The target is a cysteine-rich VLP domain-containing protein from an Oscillospiraceae bacterium, possibly just one domain of it.

Target sequence: MIRLTSGQTVRVRRMVRKLCANCDEDRNCLLLENGETQRCVQLISRYGVYCKYFLEAVLPVDRELFAQIMEHNI

The binder is an 81-residue helical miniprotein, starting from: GLKKLLEEVLKIASKVMEKAKGSPEIEKIASLIYENTLKLAKKIMNISDDEKSRKKIEKKIEKILKKNKKAFKILEKILSN

The site combines the target's loop from Cys20 to Asp26, nearby Leu30 and Leu31, and helical surfaces at Val16 to Leu19 and Tyr53 to Phe66. All structures and binding effects here come from prediction, and none from measurement. Replacements are always in the binder, and each round is compared with the running best, initially the starting design.

## Round 1: position 29

What does alanine in place of Ile29 do? The isoleucine, on helix 2, rests against the target's Ala57 and Pro60.

The modelled interface improves, and Ala29 is kept. It retains both partners, while the binder's Glu25, Ile26 and Lys28 gain packing against the target's Phe66, Arg63 and Glu56, respectively. The smaller side chain probably lets the helix settle closer.

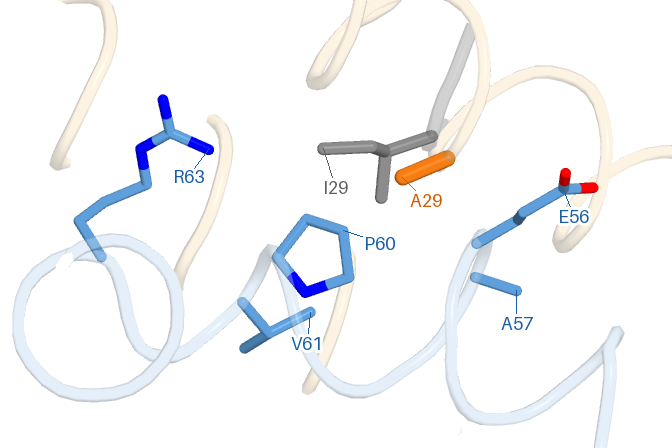
Alanine in place of Ile29 near the target's Ala57 and Pro60, with the old side chain gray, the new one orange and target residues blue. These views use one predicted model apiece and draw its polar contacts as dashes; some don't hold up in repeat predictions, and the text doesn't count them.

## Round 2: positions 32 and 33

How does the design fare with isoleucine in place of Leu32 and threonine in place of Ile33? Both original residues touch the target's Ala57, and Leu32 also meets its Glu56.

The pair is computed to be strongly unfavorable. Ile32 adds the target's Tyr53, but Thr33 only grazes Tyr53 and Ala57. A smaller, polar side chain may cover this nonpolar patch poorly, though either replacement could be responsible.

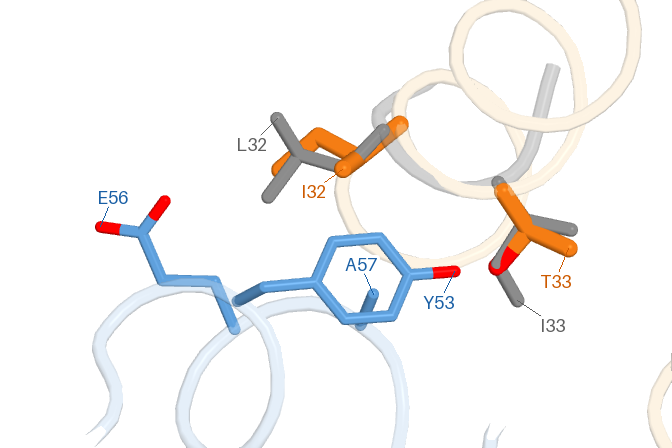
Isoleucine in place of Leu32 and threonine in place of Ile33, beside the target's Tyr53, Glu56 and Ala57.

## Round 3: positions 43 and 75

What follows from tryptophan in place of Lys43 and tyrosine in place of Leu75? The lysine hydrogen-bonds to the target's Leu30 backbone, and the leucine, on helix 3, contacts its Val61.

The modelled interface deteriorates sharply. Trp43 finds no lasting partner. Tyr75 hydrogen-bonds to the target's Ala57 and Val61 backbone and touches Pro60 and Val61, while the binder's Ala29 loses Pro60. The ring may be crowding helix 2 away.

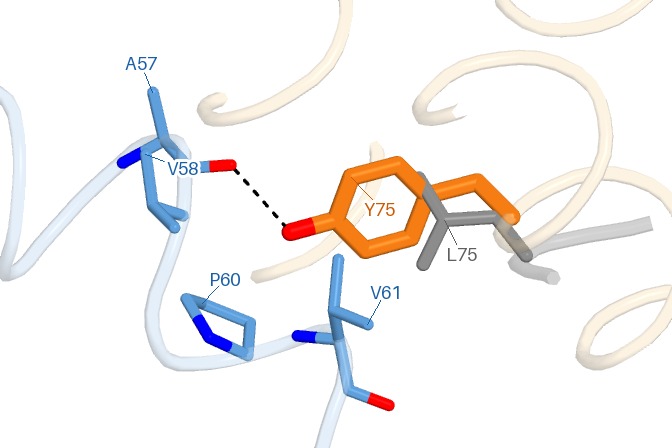
Tyrosine in place of Leu75, with the target's Ala57, Pro60 and Val61.

## Round 4: positions 33 and 75

What about valine in place of Ile33 and asparagine in place of Leu75? The original residues lie against the target's Ala57 and Val61, respectively.

This is computed to be very unfavorable, and the binder can no longer be placed reliably. New contacts cannot be read, but both replacements remove nonpolar surface that plausibly helps seat the helices.

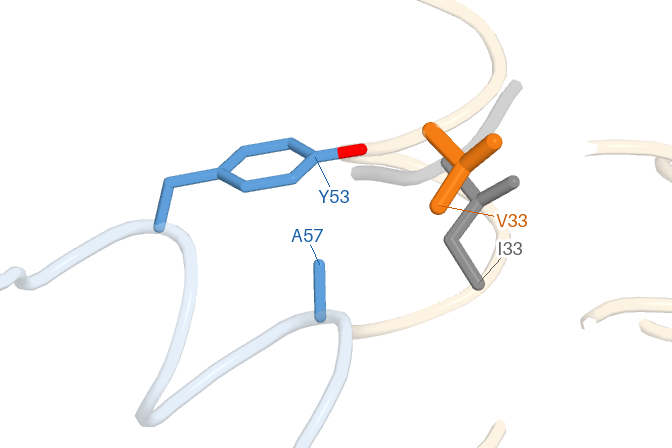
Valine in place of Ile33, near the target's Tyr53 and Ala57.

## Round 5: positions 32 and 70

How does the model respond to phenylalanine in place of Leu32 and alanine in place of Lys70? Leu32 meets the target's Glu56 and Ala57, and Lys70 lies along its Leu19.

The modelled interface deteriorates severely, leaving no trustworthy arrangement of the complex. The ring may be too bulky, or the alanine too short to cover Leu19; the two effects cannot be separated.

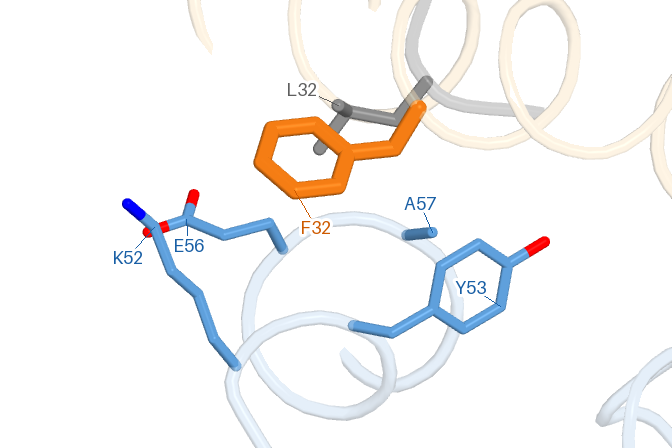
Phenylalanine in place of Leu32, near the target's Tyr53, Glu56 and Ala57.

## Round 6: positions 32 and 63

What happens when isoleucine in place of Leu32 comes with glutamate in place of Lys63? The leucine touches the target's Glu56 and Ala57, and the lysine forms a salt bridge with the target's Glu25.

The combination is computed to be unfavorable. Ile32 again adds the target's Tyr53, but Glu63 now sets a negative charge beside the target's Glu25. Repulsion is a likely contributor. The drop is milder than in round 2, suggesting that Thr33 added to the damage there.

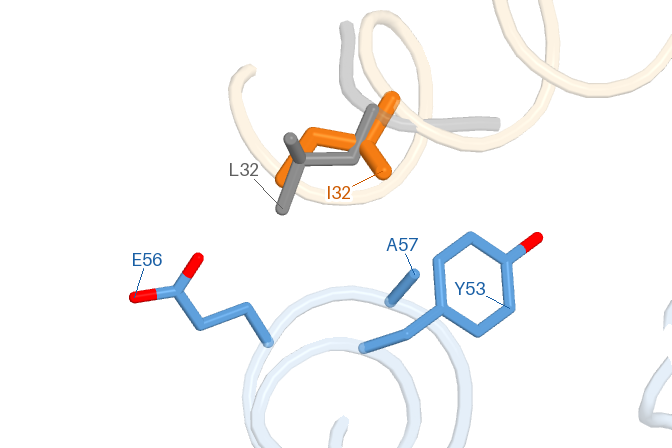
Isoleucine in place of Leu32, with the target's Tyr53, Glu56 and Ala57.

## Round 7: positions 43 and 70

What comes of methionine in place of Lys43 and leucine in place of Lys70? Lys43 hydrogen-bonds to the target's Leu30 backbone, and Lys70 contacts its Leu19.

A large deterioration of the modelled interface follows. Met43 touches the target's Leu32, and Leu70 its Lys18 and Leu19. Meanwhile the binder's Asn36 and Lys67 lose packing on the target's Tyr53 and Ala21. The binder may have shifted, but the contacts do not clearly explain so large a drop.

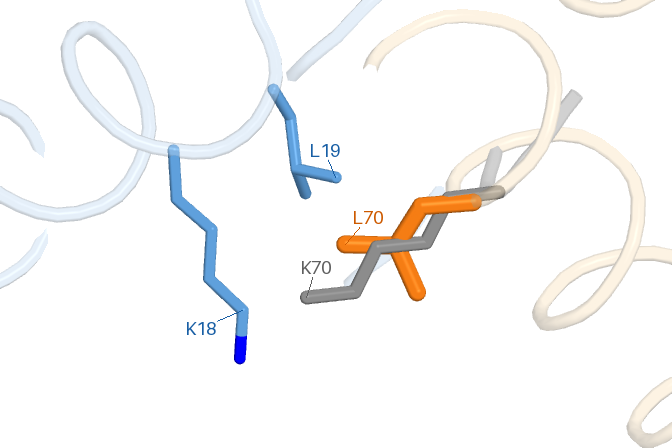
Leucine in place of Lys70, beside the target's Lys18 and Leu19.

## Round 8: positions 63 and 64

What is the effect of arginine in place of Lys63 and alanine in place of Ile64? The lysine pairs with the target's Glu25, and the isoleucine sits against its Ala21 and Leu30.

The pair is computed to be favorable, and both join the running best. Arg63 keeps the salt bridge and adds packing on the target's Glu25, while Ala64 touches only Ala21. The binder's Lys60 and Lys67 gain the target's Glu25 and Leu19, respectively, although Lys43 loses its hydrogen bond. Less bulk may let helix 3 approach the loop.

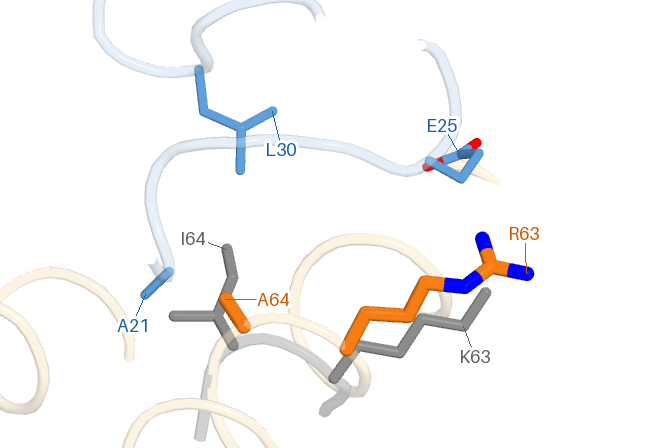
Arginine in place of Lys63 and alanine in place of Ile64, with the target's Ala21, Glu25 and Leu30.

## Round 9: positions 43 and 63

What changes with methionine in place of Lys43 and lysine in place of Arg63? Lys43 now has no regular partner, and the arginine leans on and pairs with the target's Glu25.

The modelled interface holds about level, so neither is adopted. Met43 touches the target's Leu31, and Lys63 keeps the salt bridge to the target's Glu25, though the binder's Lys60 loses its own. Either positive residue seems adequate, which points to Ala64 as the likelier source of round 8's gain.

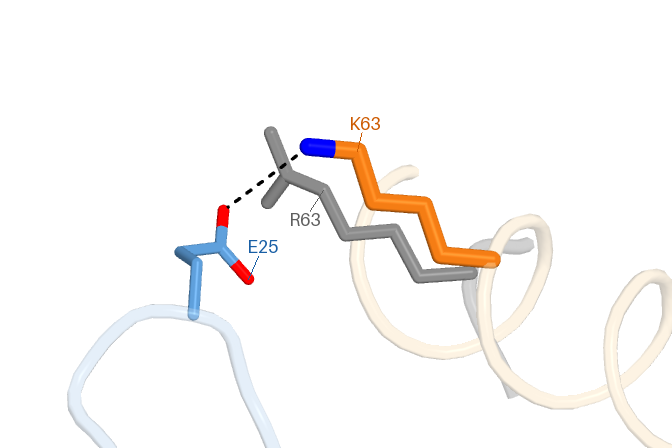
Lysine in place of Arg63, opposite the target's Glu25.

## Round 10: positions 29 and 36

How do isoleucine in place of Ala29 and isoleucine in place of Asn36 fare? The alanine touches the target's Ala57 and Pro60; the asparagine hydrogen-bonds to its Asn22 and rests on Tyr53.

Together they are computed to be highly unfavorable. Ile29 keeps its partners, but the neighboring contacts gained in round 1 vanish. Ile36 retains the target's Tyr53 and cannot make the hydrogen bond. Both losses probably matter.

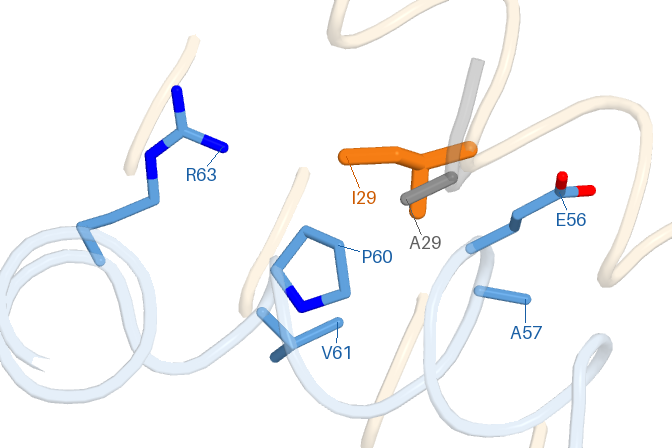
Isoleucine in place of Ala29, near the target's Ala57 and Pro60.

## Round 11: positions 36 and 43

And alanine in place of Asn36, with glutamate in place of Lys43? Asn36 engages the target's Asn22 and Tyr53, while Lys43 makes no consistent contact.

The modelled interface deteriorates greatly. Ala36 keeps only Tyr53, Glu43 has no partner, and the binder's Lys60 loses its bridge to the target's Glu25. The missing hydrogen bond to Asn22, shared with round 10, is the leading suspect, though the added negative charge may contribute.

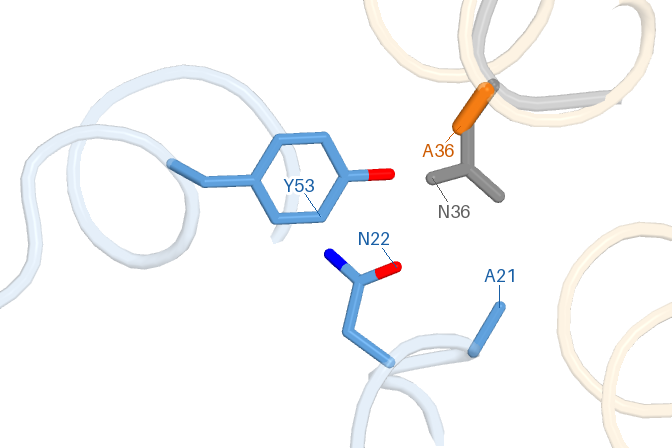
Alanine in place of Asn36, with the target's Asn22 and Tyr53.

## Round 12: positions 25 and 40

What results from isoleucine in place of Glu25 and phenylalanine in place of Leu40? The binder's glutamate touches the target's Phe66, and the leucine has no sustained contact with the target.

The modelled interface improves, and both are carried forward. Ile25 meets the target's Pro60 and Phe66, while Phe40 reaches its Ala21 and Leu30. Each adds nonpolar packing, and the ring may use room freed when the binder's Ile64 became alanine.

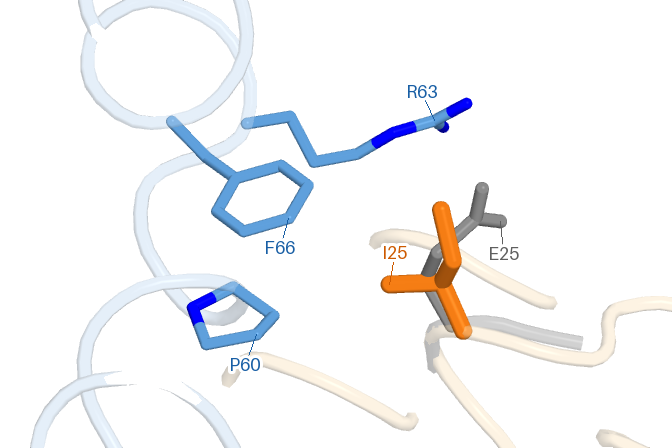
Isoleucine in place of Glu25, near the target's Pro60, Arg63 and Phe66.

## Round 13: positions 70 and 74

What do glutamate in place of Lys70 and leucine in place of Ile74 bring? Both original residues contact the target's Leu19, and Ile74 also touches its Val61.

The pair is computed to be roughly neutral and is not kept. These contacts persist, and the binder's Ile78 gains the target's Val61. Position 70 apparently needs no positive charge, perhaps because the side chain's carbon stem does the packing.

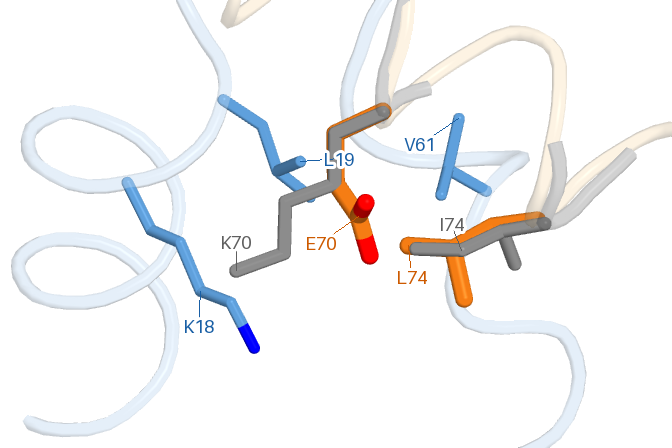
Glutamate in place of Lys70 and leucine in place of Ile74, with the target's Lys18, Leu19 and Val61.

## Round 14: positions 39 and 67

How does the design take valine in place of Lys39 and arginine in place of Lys67? Lys39 has no dependable contact at this stage. Lys67 hydrogen-bonds to the target's backbone at Arg17, Cys20 and Cys23 and lies against Lys18, Leu19 and Ala21.

The modelled interface is essentially unchanged, and the running best stays. Val39 finds no partner, while Arg67 keeps all of these except Cys23. Either long, positive side chain seems able to serve the backbone carbonyls here.

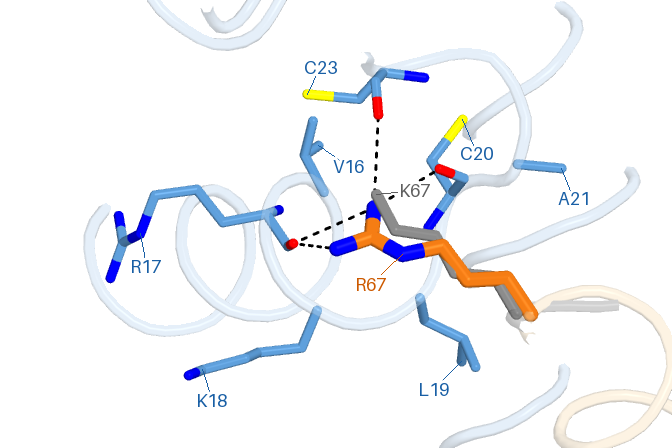
Arginine in place of Lys67, among the target's Arg17 to Ala21 and Cys23.

## Round 15: positions 25 and 43

Where do glutamate in place of Ile25 and methionine in place of Lys43 lead? The isoleucine contacts the target's Pro60 and Phe66, and the lysine just brushes its Leu30.

Little difference is computed, so neither is retained. The binder's Glu25 keeps only Phe66, and Met43 has no stable contact. Since the isoleucine seems dispensable, Phe40 probably supplied most of round 12's gain.

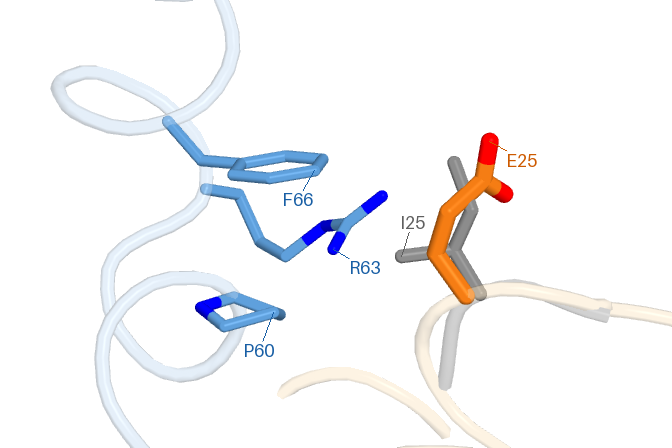
Glutamate in place of Ile25, near the target's Pro60, Arg63 and Phe66.

## Round 16: positions 60 and 68

What about arginine in place of Lys60 and aspartate in place of Asn68? Lys60 forms salt bridges with the target's Asp24 and Glu25, while Asn68 skims its Leu19, Ala21 and Tyr53.

The modelled interface neither improves nor deteriorates appreciably, and the pair is set aside. Arg60 trades the bridges for packing on the target's Leu30, and Asp68 grazes Ala21. The binder's Asn36 gains a hydrogen bond to the target's Tyr53. The bridges may be worth little, or the new contacts may compensate.

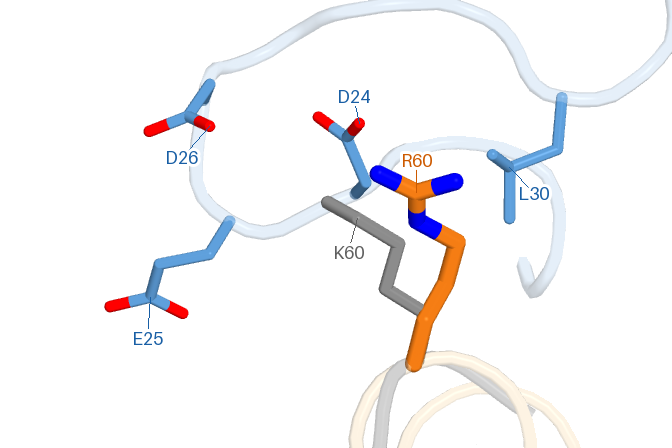
Arginine in place of Lys60, with the target's Asp24, Glu25 and Leu30.

## Round 17: position 2

What does valine in place of Leu2 do? This residue, on helix 1, has no steady contact with the target.

The replacement is computed to be about neutral and is not adopted. Val2 also stays clear of the target, which likely explains the indifference.

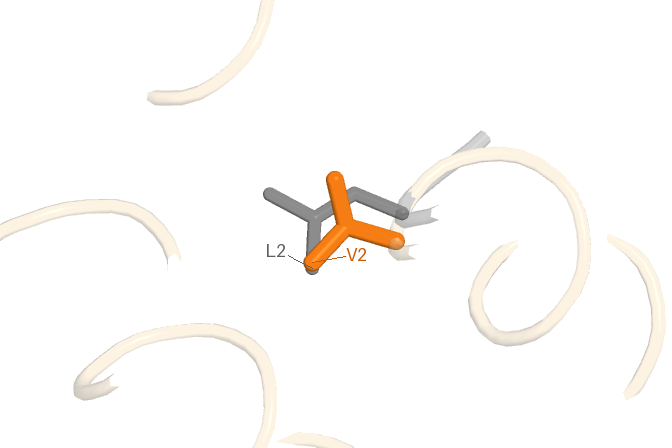
Valine in place of Leu2, with no target residue close enough to be drawn.

## What this target wants

The overall best design comes from round 12 and carries Ile25, Ala29, Phe40, Arg63 and Ala64. Its predicted binding is far better than the start's, and its interface is modelled with confidence.

Final sequence: GLKKLLEEVLKIASKVMEKAKGSPIIEKAASLIYENTLKFAKKIMNISDDEKSRKKIEKKIERALKKNKKAFKILEKILSN

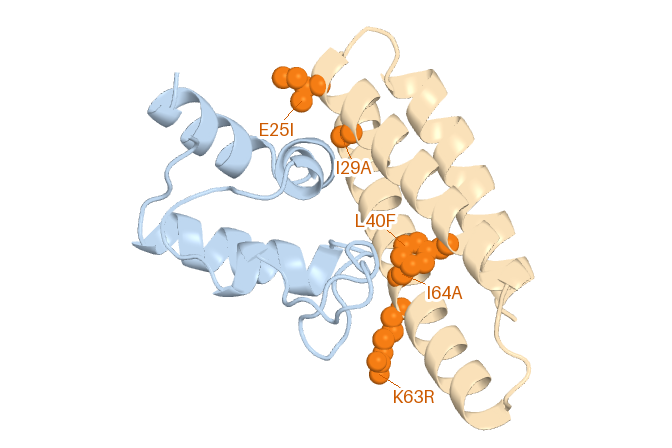
The final complex, with the target pale blue, the binder pale orange and side chains that differ from the start as orange spheres.

The predictions favor small side chains where the binder's helices come close to the target: alanine at 29, facing the target's Ala57 and Pro60, and probably at 64, facing its Ala21. Phenylalanine at binder position 40 appears to suit the target's Ala21 and Leu30. They also favor retaining the binder's Leu32, Ile33 and Leu75 against the target's Ala57 and Val61, with isoleucine or leucine at 74 over its Leu19 and Val61.

Among polar contacts, the predictions favor the binder's Asn36 for the target's Asn22, lysine or arginine at 63 for the target's Glu25, and lysine or arginine at 67 for the backbone around its Cys20. Binder positions 2, 25, 39, 60 and 68 look more permissive.

The clearest thing to avoid is extra bulk at binder position 29. Other warnings come from paired replacements and are less certain: losing the hydrogen bond at 36, a negative charge at 63, rings at 32 or 75, smaller or polar residues at 33 or 75, and alanine or leucine at 70.